# An antibody Fv against a sugar-binding domain protein

The target was a Planctomycetota protein containing a glycosyl hydrolase family 2 sugar-binding domain.

Target sequence: MDRHRIYLRQPWIVSESREGKILQRRFHTPSGLTDRSRVWLILESVPAPADVQLNGRMISLEENRPNGGDQSVYRADITDLLDTSSNLVIIRFHFREASSQFGSVRKGSEELPGVGGKVYLEIWET

Starting heavy (HC) and light (LC) variable domains: VH: EVQLVESGGGLIQPGGSLRLSCSASEFIFSNSIMTWVRQAPGKGLEWVSIIFFGGNTNYADSVKGRFSISRDDSRNTLYLQMNSLRAEDTAVYYCAREHLGDDPDSVDFGLGIWGQGTMVTVSS VL: QSALTQPPSASGSPGQSVTISCTGTRSDVGDYNYLSWYQQHPGKAPKLIISEVSKRPSGVPARFSGSKSGNRASLTVSGLQTEDEADYYCSSYDLFSNKGVFGTGTKVTVL

Structure prediction before any mutation:
Amino acid sequence: MDRHRIYLRQPWIVSESREGKILQRRFHTPSGLTDRSRVWLILESVPAPADVQLNGRMISLEENRPNGGDQSVYRADITDLLDTSSNLVIIRFHFREASSQFGSVRKGSEELPGVGGKVYLEIWET
Amino acid sequence: EVQLVESGGGLIQPGGSLRLSCSASEFIFSNSIMTWVRQAPGKGLEWVSIIFFGGNTNYADSVKGRFSISRDDSRNTLYLQMNSLRAEDTAVYYCAREHLGDDPDSVDFGLGIWGQGTMVTVSS
Amino acid sequence: QSALTQPPSASGSPGQSVTISCTGTRSDVGDYNYLSWYQQHPGKAPKLIISEVSKRPSGVPARFSGSKSGNRASLTVSGLQTEDEADYYCSSYDLFSNKGVFGTGTKVTVL
């Protein structure tokens, strides 16, 4: 019953824009996928993302708010969007705050630098 | 030495088709974002199309539906299939590879390596 | 398509500074940092000289610098040399439209 998770751990490349923070990360396509595998992109405990792009395509996320809207889980089935080997995910968050998040990268951490929350792949076998 | 070499340009009549090739040497082609850029004689640079690592693509509105970008990673080759050619498609066509900065995980969408171009002339 | 707006020409004497503007919108210049500058000598392919607004690729002289404010990016060539006579283009990748765009180009003349 357990699903396999692959966390997109730091490092994430963080930049600031006029409209907020932009995070990007390359990741390898999971090994061992079959025609029965489904791969979900999960954003857990993050602010509402403004834009999420995978491999040059804007993607739509399903939102869940299991704790009355204080914590959100955003997810999408990305199985048919994965590259054969290497992928690029880009996430923009709507922050209009004074710059305060320099140097927040902690290698290997599951948490998004300067934003909090986690991003992972969840692999389902059918 | 990393090189990109375009080929397949030439003279074609309006409504015709042409396929451009861009051969890559000395790098891992399958990990690279690739772009076609064109330049009409005496004019500026015009972005044409992009292809991502696994074949996700986008096109300029001026060529969408007529041009098709593709890649063959086993041959380190990028293609541009051009159909329904028009006089305004006359240009030097460049292929370009993404810039690889100090951080290989970072994508800045810069075009770091360029071929020398191949000329396409659409004329009756 | 909406090309990024550049002045058609700029000039300076050797040793002077020249600044070239590149004006776009929030979605192509303002909100993201995927802006780059290219130098093109006659009959040659373009060469990347600035990436990510202000970063110089290896081998590009320090006299080339980039910046932006709002929807306007700038390329400055300080200590102008005769070999800097060329056409200069800005370019951006707009994540909202998933398309690249080039500026209209600026011919720099060294007097």

Residues are numbered sequentially along each chain, and those without an HC or LC prefix belong to the target. All structures and effects on binding were computed by a predictive model, and none was measured.

The starting Fv lay across a face of strands and adjoining loops. In CDR-H2, HC F52 rested on N55 and G56, and HC F53 against R26, D83, S86, N87 and L88. CDR-H3 formed a salt bridge to R26 and covered I13, L88 and I90. The light chain reached Q24, R92 and the stretch from E16 to E19. Each round modified the parent, the best design up to that point.

## The aromatic contacts and the surrounding loops

Round 1 replaced F with Y at LC position 96 and was predicted to weaken binding. The phenyl ring had lain against R92, a common partner for aromatic faces. The variant could not be placed reliably, so any effect of the added hydroxyl on that contact remained unknown.

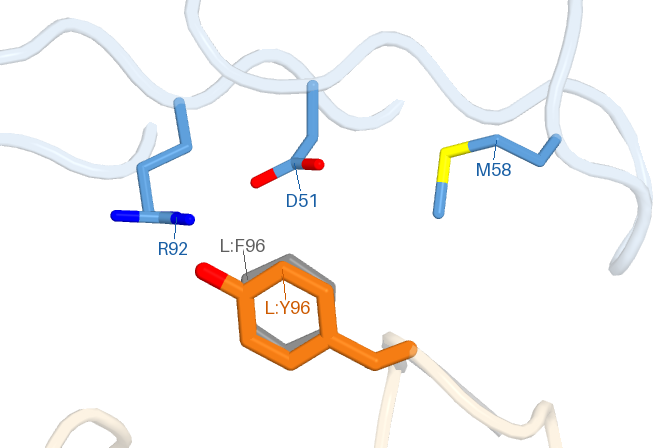
LC F to Y at position 96, overlaid on the parent's pose near M58 and R92, with the old side chain gray, the new one orange and target residues blue. Throughout, dashed lines are the polar contacts of just the one model drawn; a bond that most other predictions lack is treated as absent in the text.

In round 2, F to W at HC position 53 also scored below the parent. No dependable pose emerged, but an indole may have been too broad for the site between R26 and L88.

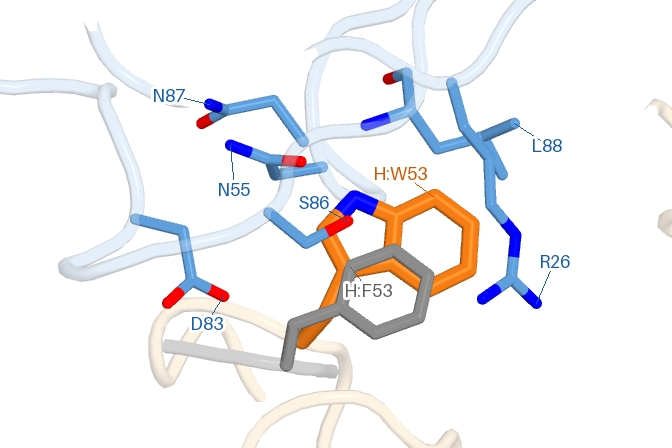
HC F to W at position 53, overlaid on the parent's pose near R26, D83 and L88.

Round 3, D to T at LC position 31, was expected to give a weaker binder. The aspartate had formed a salt bridge with R18, despite the like charge of nearby E19. Neutral threonine could not supply that bridge, a plausible cost, although its position was unresolved.

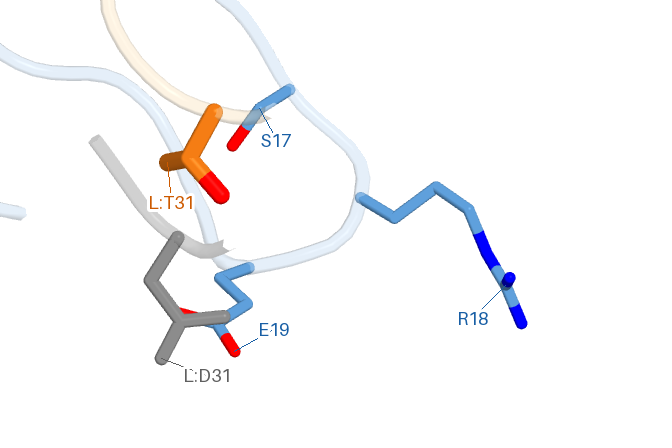
LC D to T at position 31, with S17, R18 and E19.

Round 4 combined F to P at HC position 52 with P to E at HC position 104, and scored below the parent. The phenylalanine had covered N55 and G56, while the proline had only grazed R26. With no trustworthy pose, loss of the ring could not be separated from altered stiffness in either loop.

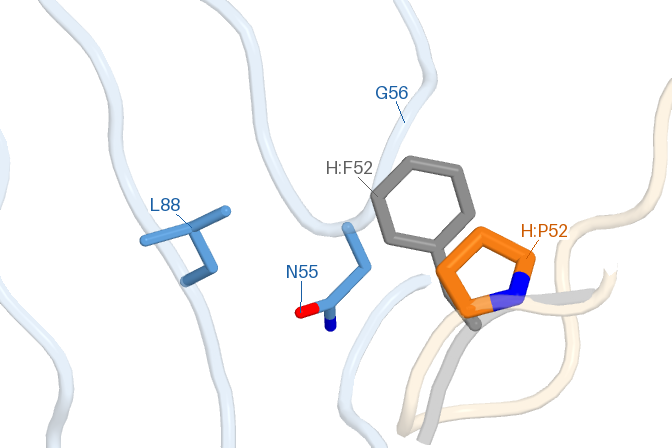
HC F to P at position 52, overlaid on the parent's pose near N55, G56 and L88.

Round 5 made the replacement F to Y at HC position 53, which was predicted to weaken binding. Tyrosine retained the ring that had lain against R26 and L88 and added only a hydroxyl. The placement was uncertain, and the contacts offered no explanation.

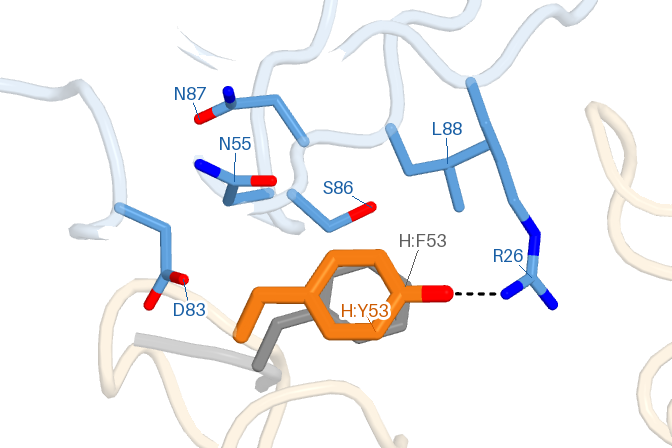
HC F to Y at position 53, with R26, D83 and L88.

In round 6, N to Y at HC position 31 and E to R at HC position 98 together scored below the parent. Both original residues had engaged R26, the asparagine through its backbone and the glutamate through a salt bridge. The pose was unreliable, though setting arginine opposite arginine may have turned attraction into repulsion.

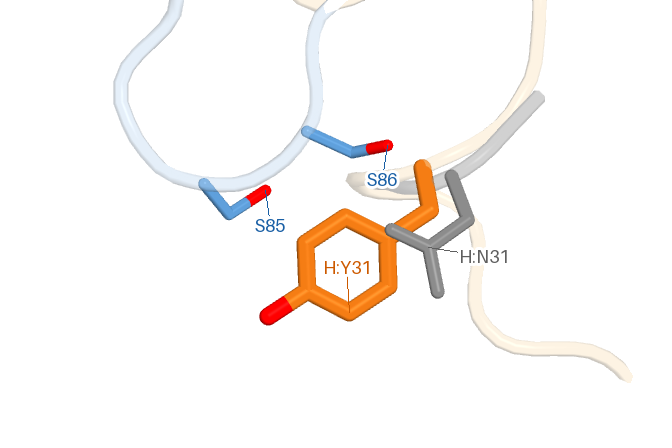
HC N to Y at position 31, overlaid on the parent's pose near S85 and S86.

Round 7 tried F to K at HC position 53, and a weaker binder was expected. Lysine might have paired with D83, but it lacked a flat surface and brought positive charge toward R26. The model settled on no clear arrangement.

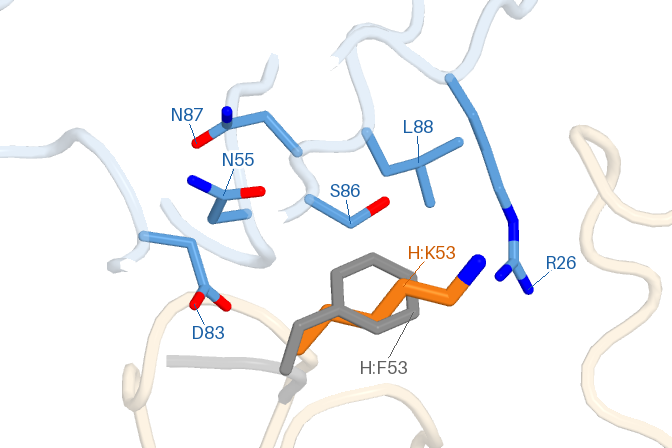
HC F to K at position 53, overlaid on the parent's pose near R26, D83 and L88.

Round 8 paired N to R at HC position 31 with F to L at HC position 109, and was predicted to weaken binding. The first added positive charge near R26, and the second shrank the side chain covering I90. Either could have mattered, and the pose was too uncertain to tell.

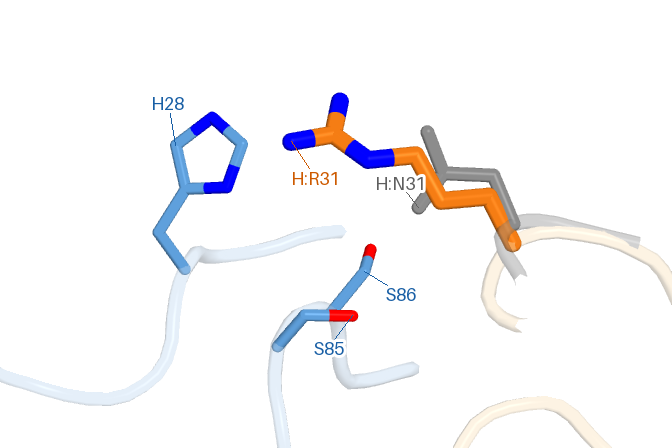
HC N to R at position 31, overlaid on the parent's pose near H28, S85 and S86.

## The strand from Q24 to H28 and its neighbors

Round 9 combined F to Y at HC position 53 with Y to N at LC position 34, and scored above the parent. HC Y53 kept the contacts of the phenylalanine, and LC N34 still hydrogen-bonded to Q24. Elsewhere, HC D103 reached P11, HC F109 met L88 and LC D31 settled against S17, while the bridge from HC E98 to R26 was lost.

Since HC Y53 alone had fared poorly, the light-chain replacement made the difference, by itself or in concert with the tyrosine. Perhaps the shorter amide let the Fv seat more closely. Both replacements were carried forward.

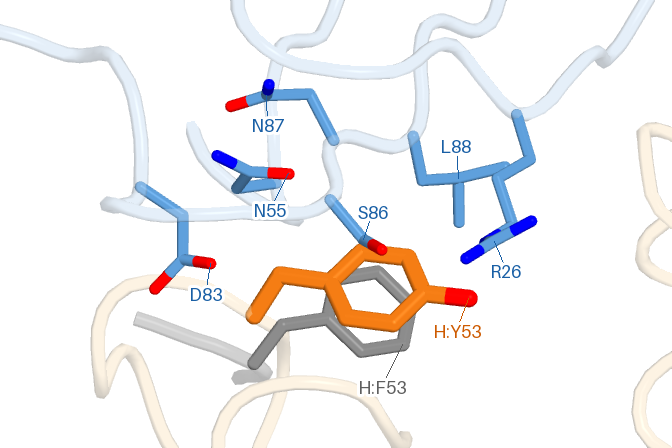
HC F to Y at position 53, with R26, S86 and L88.

Round 10 introduced I to F at HC position 33 and F to G at LC position 96, and a much weaker binder was expected. A bulky ring replaced a residue that had merely brushed L88, while the ring against R92 disappeared. Crowding and lost packing were both possible, but no credible pose was obtained.

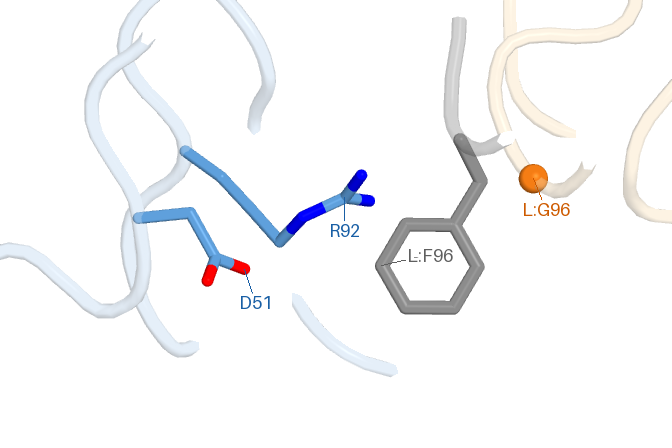
LC F to G at position 96, overlaid on the parent's pose near D51 and R92.

In round 11, P to W at HC position 104 with N to A at LC position 33 was predicted to strengthen binding. HC W104 kept the backbone hydrogen bond to R26 and spread across R26, F27 and H28, a surface well suited to a broad ring. LC A33 gave up a hydrogen bond to the V14 backbone but retained its own backbone bond to S15.

The HC E98 salt bridge returned and HC D105 met P11, although LC L95 left I90. The added aromatic packing was a likely contributor, but neither replacement was tested alone. This variant became the parent.

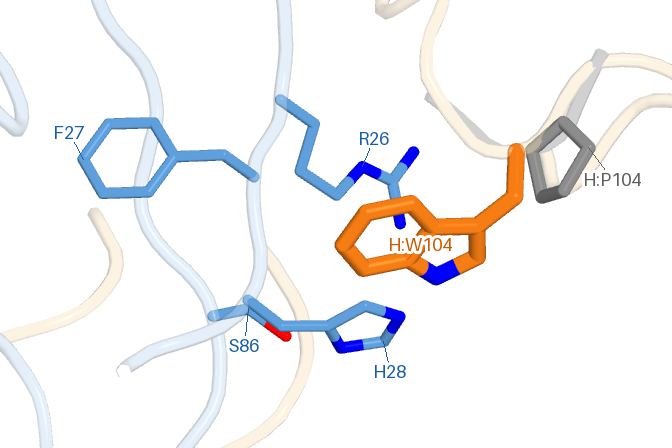
HC P to W at position 104, with R26, F27 and H28.

## The rim of the interface

Round 12, N to H at HC position 31 with N to M at HC position 56, scored far below the parent. Histidine preserved the hydrogen bond that the parent made to S85 and added packing there. Methionine lay against G56 and R57 but could not reproduce the asparagine's hydrogen bond to the G56 backbone. HC F52 also left L88, HC D103 lost a salt bridge to K107, and LC D31 lost a backbone bond to E16, suggesting a wider shift that the new packing did not repay.

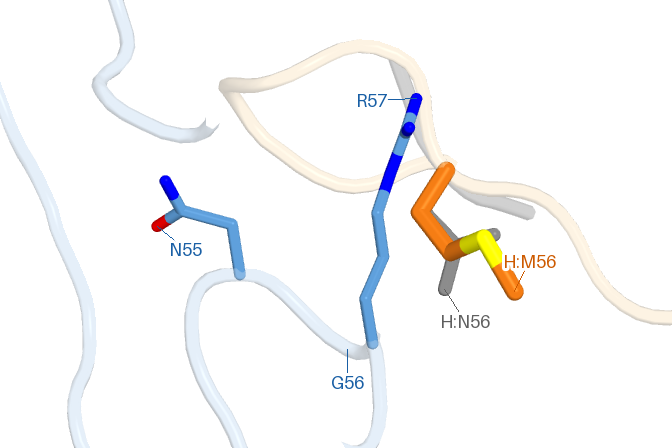
HC N to M at position 56, with N55, G56 and R57.

Round 13 replaced Y with T at HC position 53 and F with K at LC position 96, and was predicted to weaken binding greatly. In the parent, the tyrosine had packed on and hydrogen-bonded to R26, and the phenylalanine had touched E19, I22 and R92. The variant could not be placed with confidence. Losing both rings and bringing lysine near R92 probably hurt, in unknown proportions.

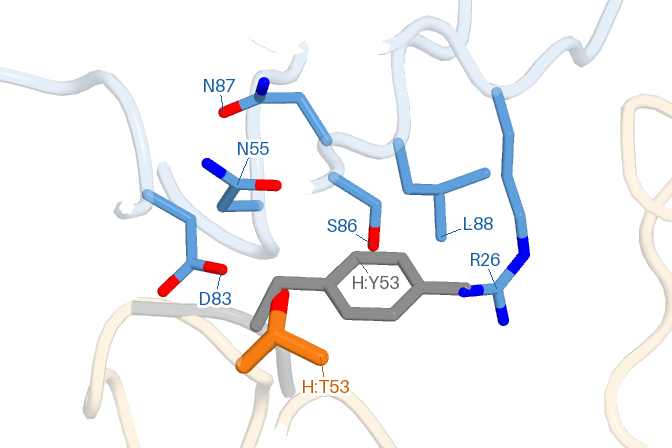
HC Y to T at position 53, with R26, D83 and L88.

In round 14, V to L at HC position 107 and E to P at LC position 52 were expected to make a far weaker binder. Leucine kept the valine's backbone bond to Q24 and its packing on R26 and L88, whereas proline lost the glutamate's contact with I13. LC A33 traded its hydrogen bond to S15 for packing, LC L95 regained I90, and LC N98 bonded to the G56 backbone. These modest changes did not account for so large a drop.

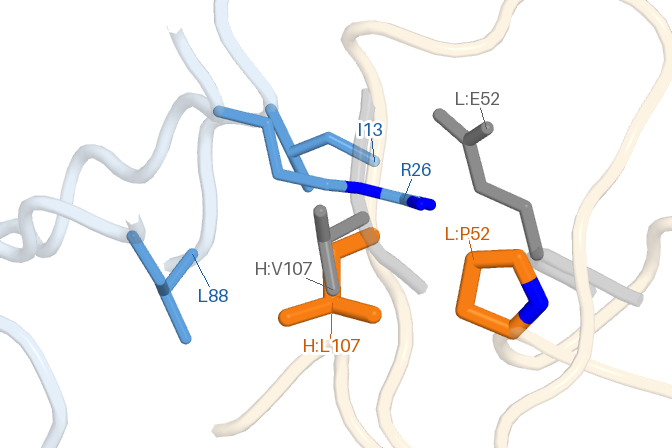
HC V to L at position 107 and LC E to P at position 52, with I13, R26 and L88.

## The surfaces around R25 and R26

Round 15 made a single replacement, D to E at HC position 105, and scored above the parent. Glutamate kept the packing on P11 and R25 and the backbone-to-backbone bond with R26, but lost the salt bridge to R25. LC A33 exchanged its hydrogen bond to S15 for packing, and LC D31 lost contacts with E16 and S17. The longer side chain may have fitted more comfortably, although the contacts did not explain the gain. The replacement was kept.

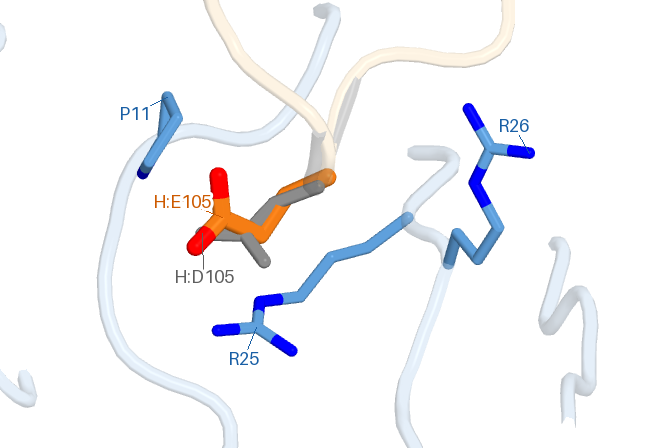
HC D to E at position 105, with P11, R25 and R26.

Round 16 tested Y to T at HC position 53 alone, and it was predicted to weaken binding sharply. Threonine hydrogen-bonded to the S86 backbone, and HC W104 gained contact with S86. However, the tyrosine's bond to R26 and its packing on R26, D83, S86, N87 and L88 were gone. A small polar residue apparently could not fill this site.

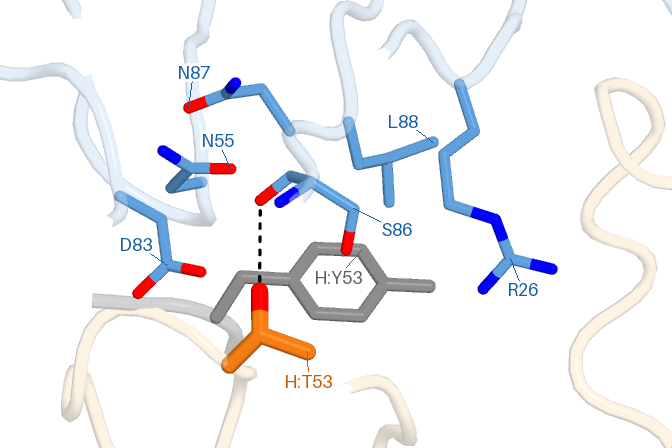
HC Y to T at position 53, with R26, S86 and L88.

## What the target asks of a binder

The best design came from round 15 and carried HC Y53, W104 and E105 with LC A33 and N34. It scored far above the starting Fv, and its interface was modelled with confidence.

Final sequences: VH: EVQLVESGGGLIQPGGSLRLSCSASEFIFSNSIMTWVRQAPGKGLEWVSIIFYGGNTNYADSVKGRFSISRDDSRNTLYLQMNSLRAEDTAVYYCAREHLGDDWESVDFGLGIWGQGTMVTVSS VL: QSALTQPPSASGSPGQSVTISCTGTRSDVGDYANLSWYQQHPGKAPKLIISEVSKRPSGVPARFSGSKSGNRASLTVSGLQTEDEADYYCSSYDLFSNKGVFGTGTKVTVL

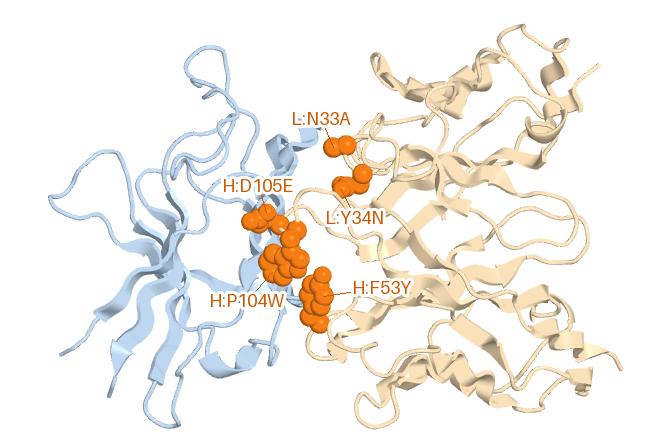
The final complex, with the target pale blue, the binder pale orange and side chains that differ from the start as orange spheres.

The predictions favored a binder organized around R26, with a ring at HC 53, a broad aromatic at HC 104 extending to F27 and H28, and an acid at HC 98. Tyrosine at HC 53 succeeded only in the presence of the short amide at LC 34, which bonded to Q24. Glutamate was preferred to aspartate at HC 105, where the backbone helped CDR-H3 grip the target strand.

Around this center, the favored design kept nonpolar HC F52, V107 and F109 on L88, HC N56 bonded to the N55 and G56 backbone, and LC F96 against I22 and R92. The predictions argued against threonine, lysine or tryptophan at HC 53, tyrosine at LC 96 and threonine at LC 31. Less certainly, because the evidence came from paired replacements, they discouraged positive charge near R26 or R92, proline at position 52 of either chain, and trading the hydrogen bond of HC N56 for nonpolar bulk.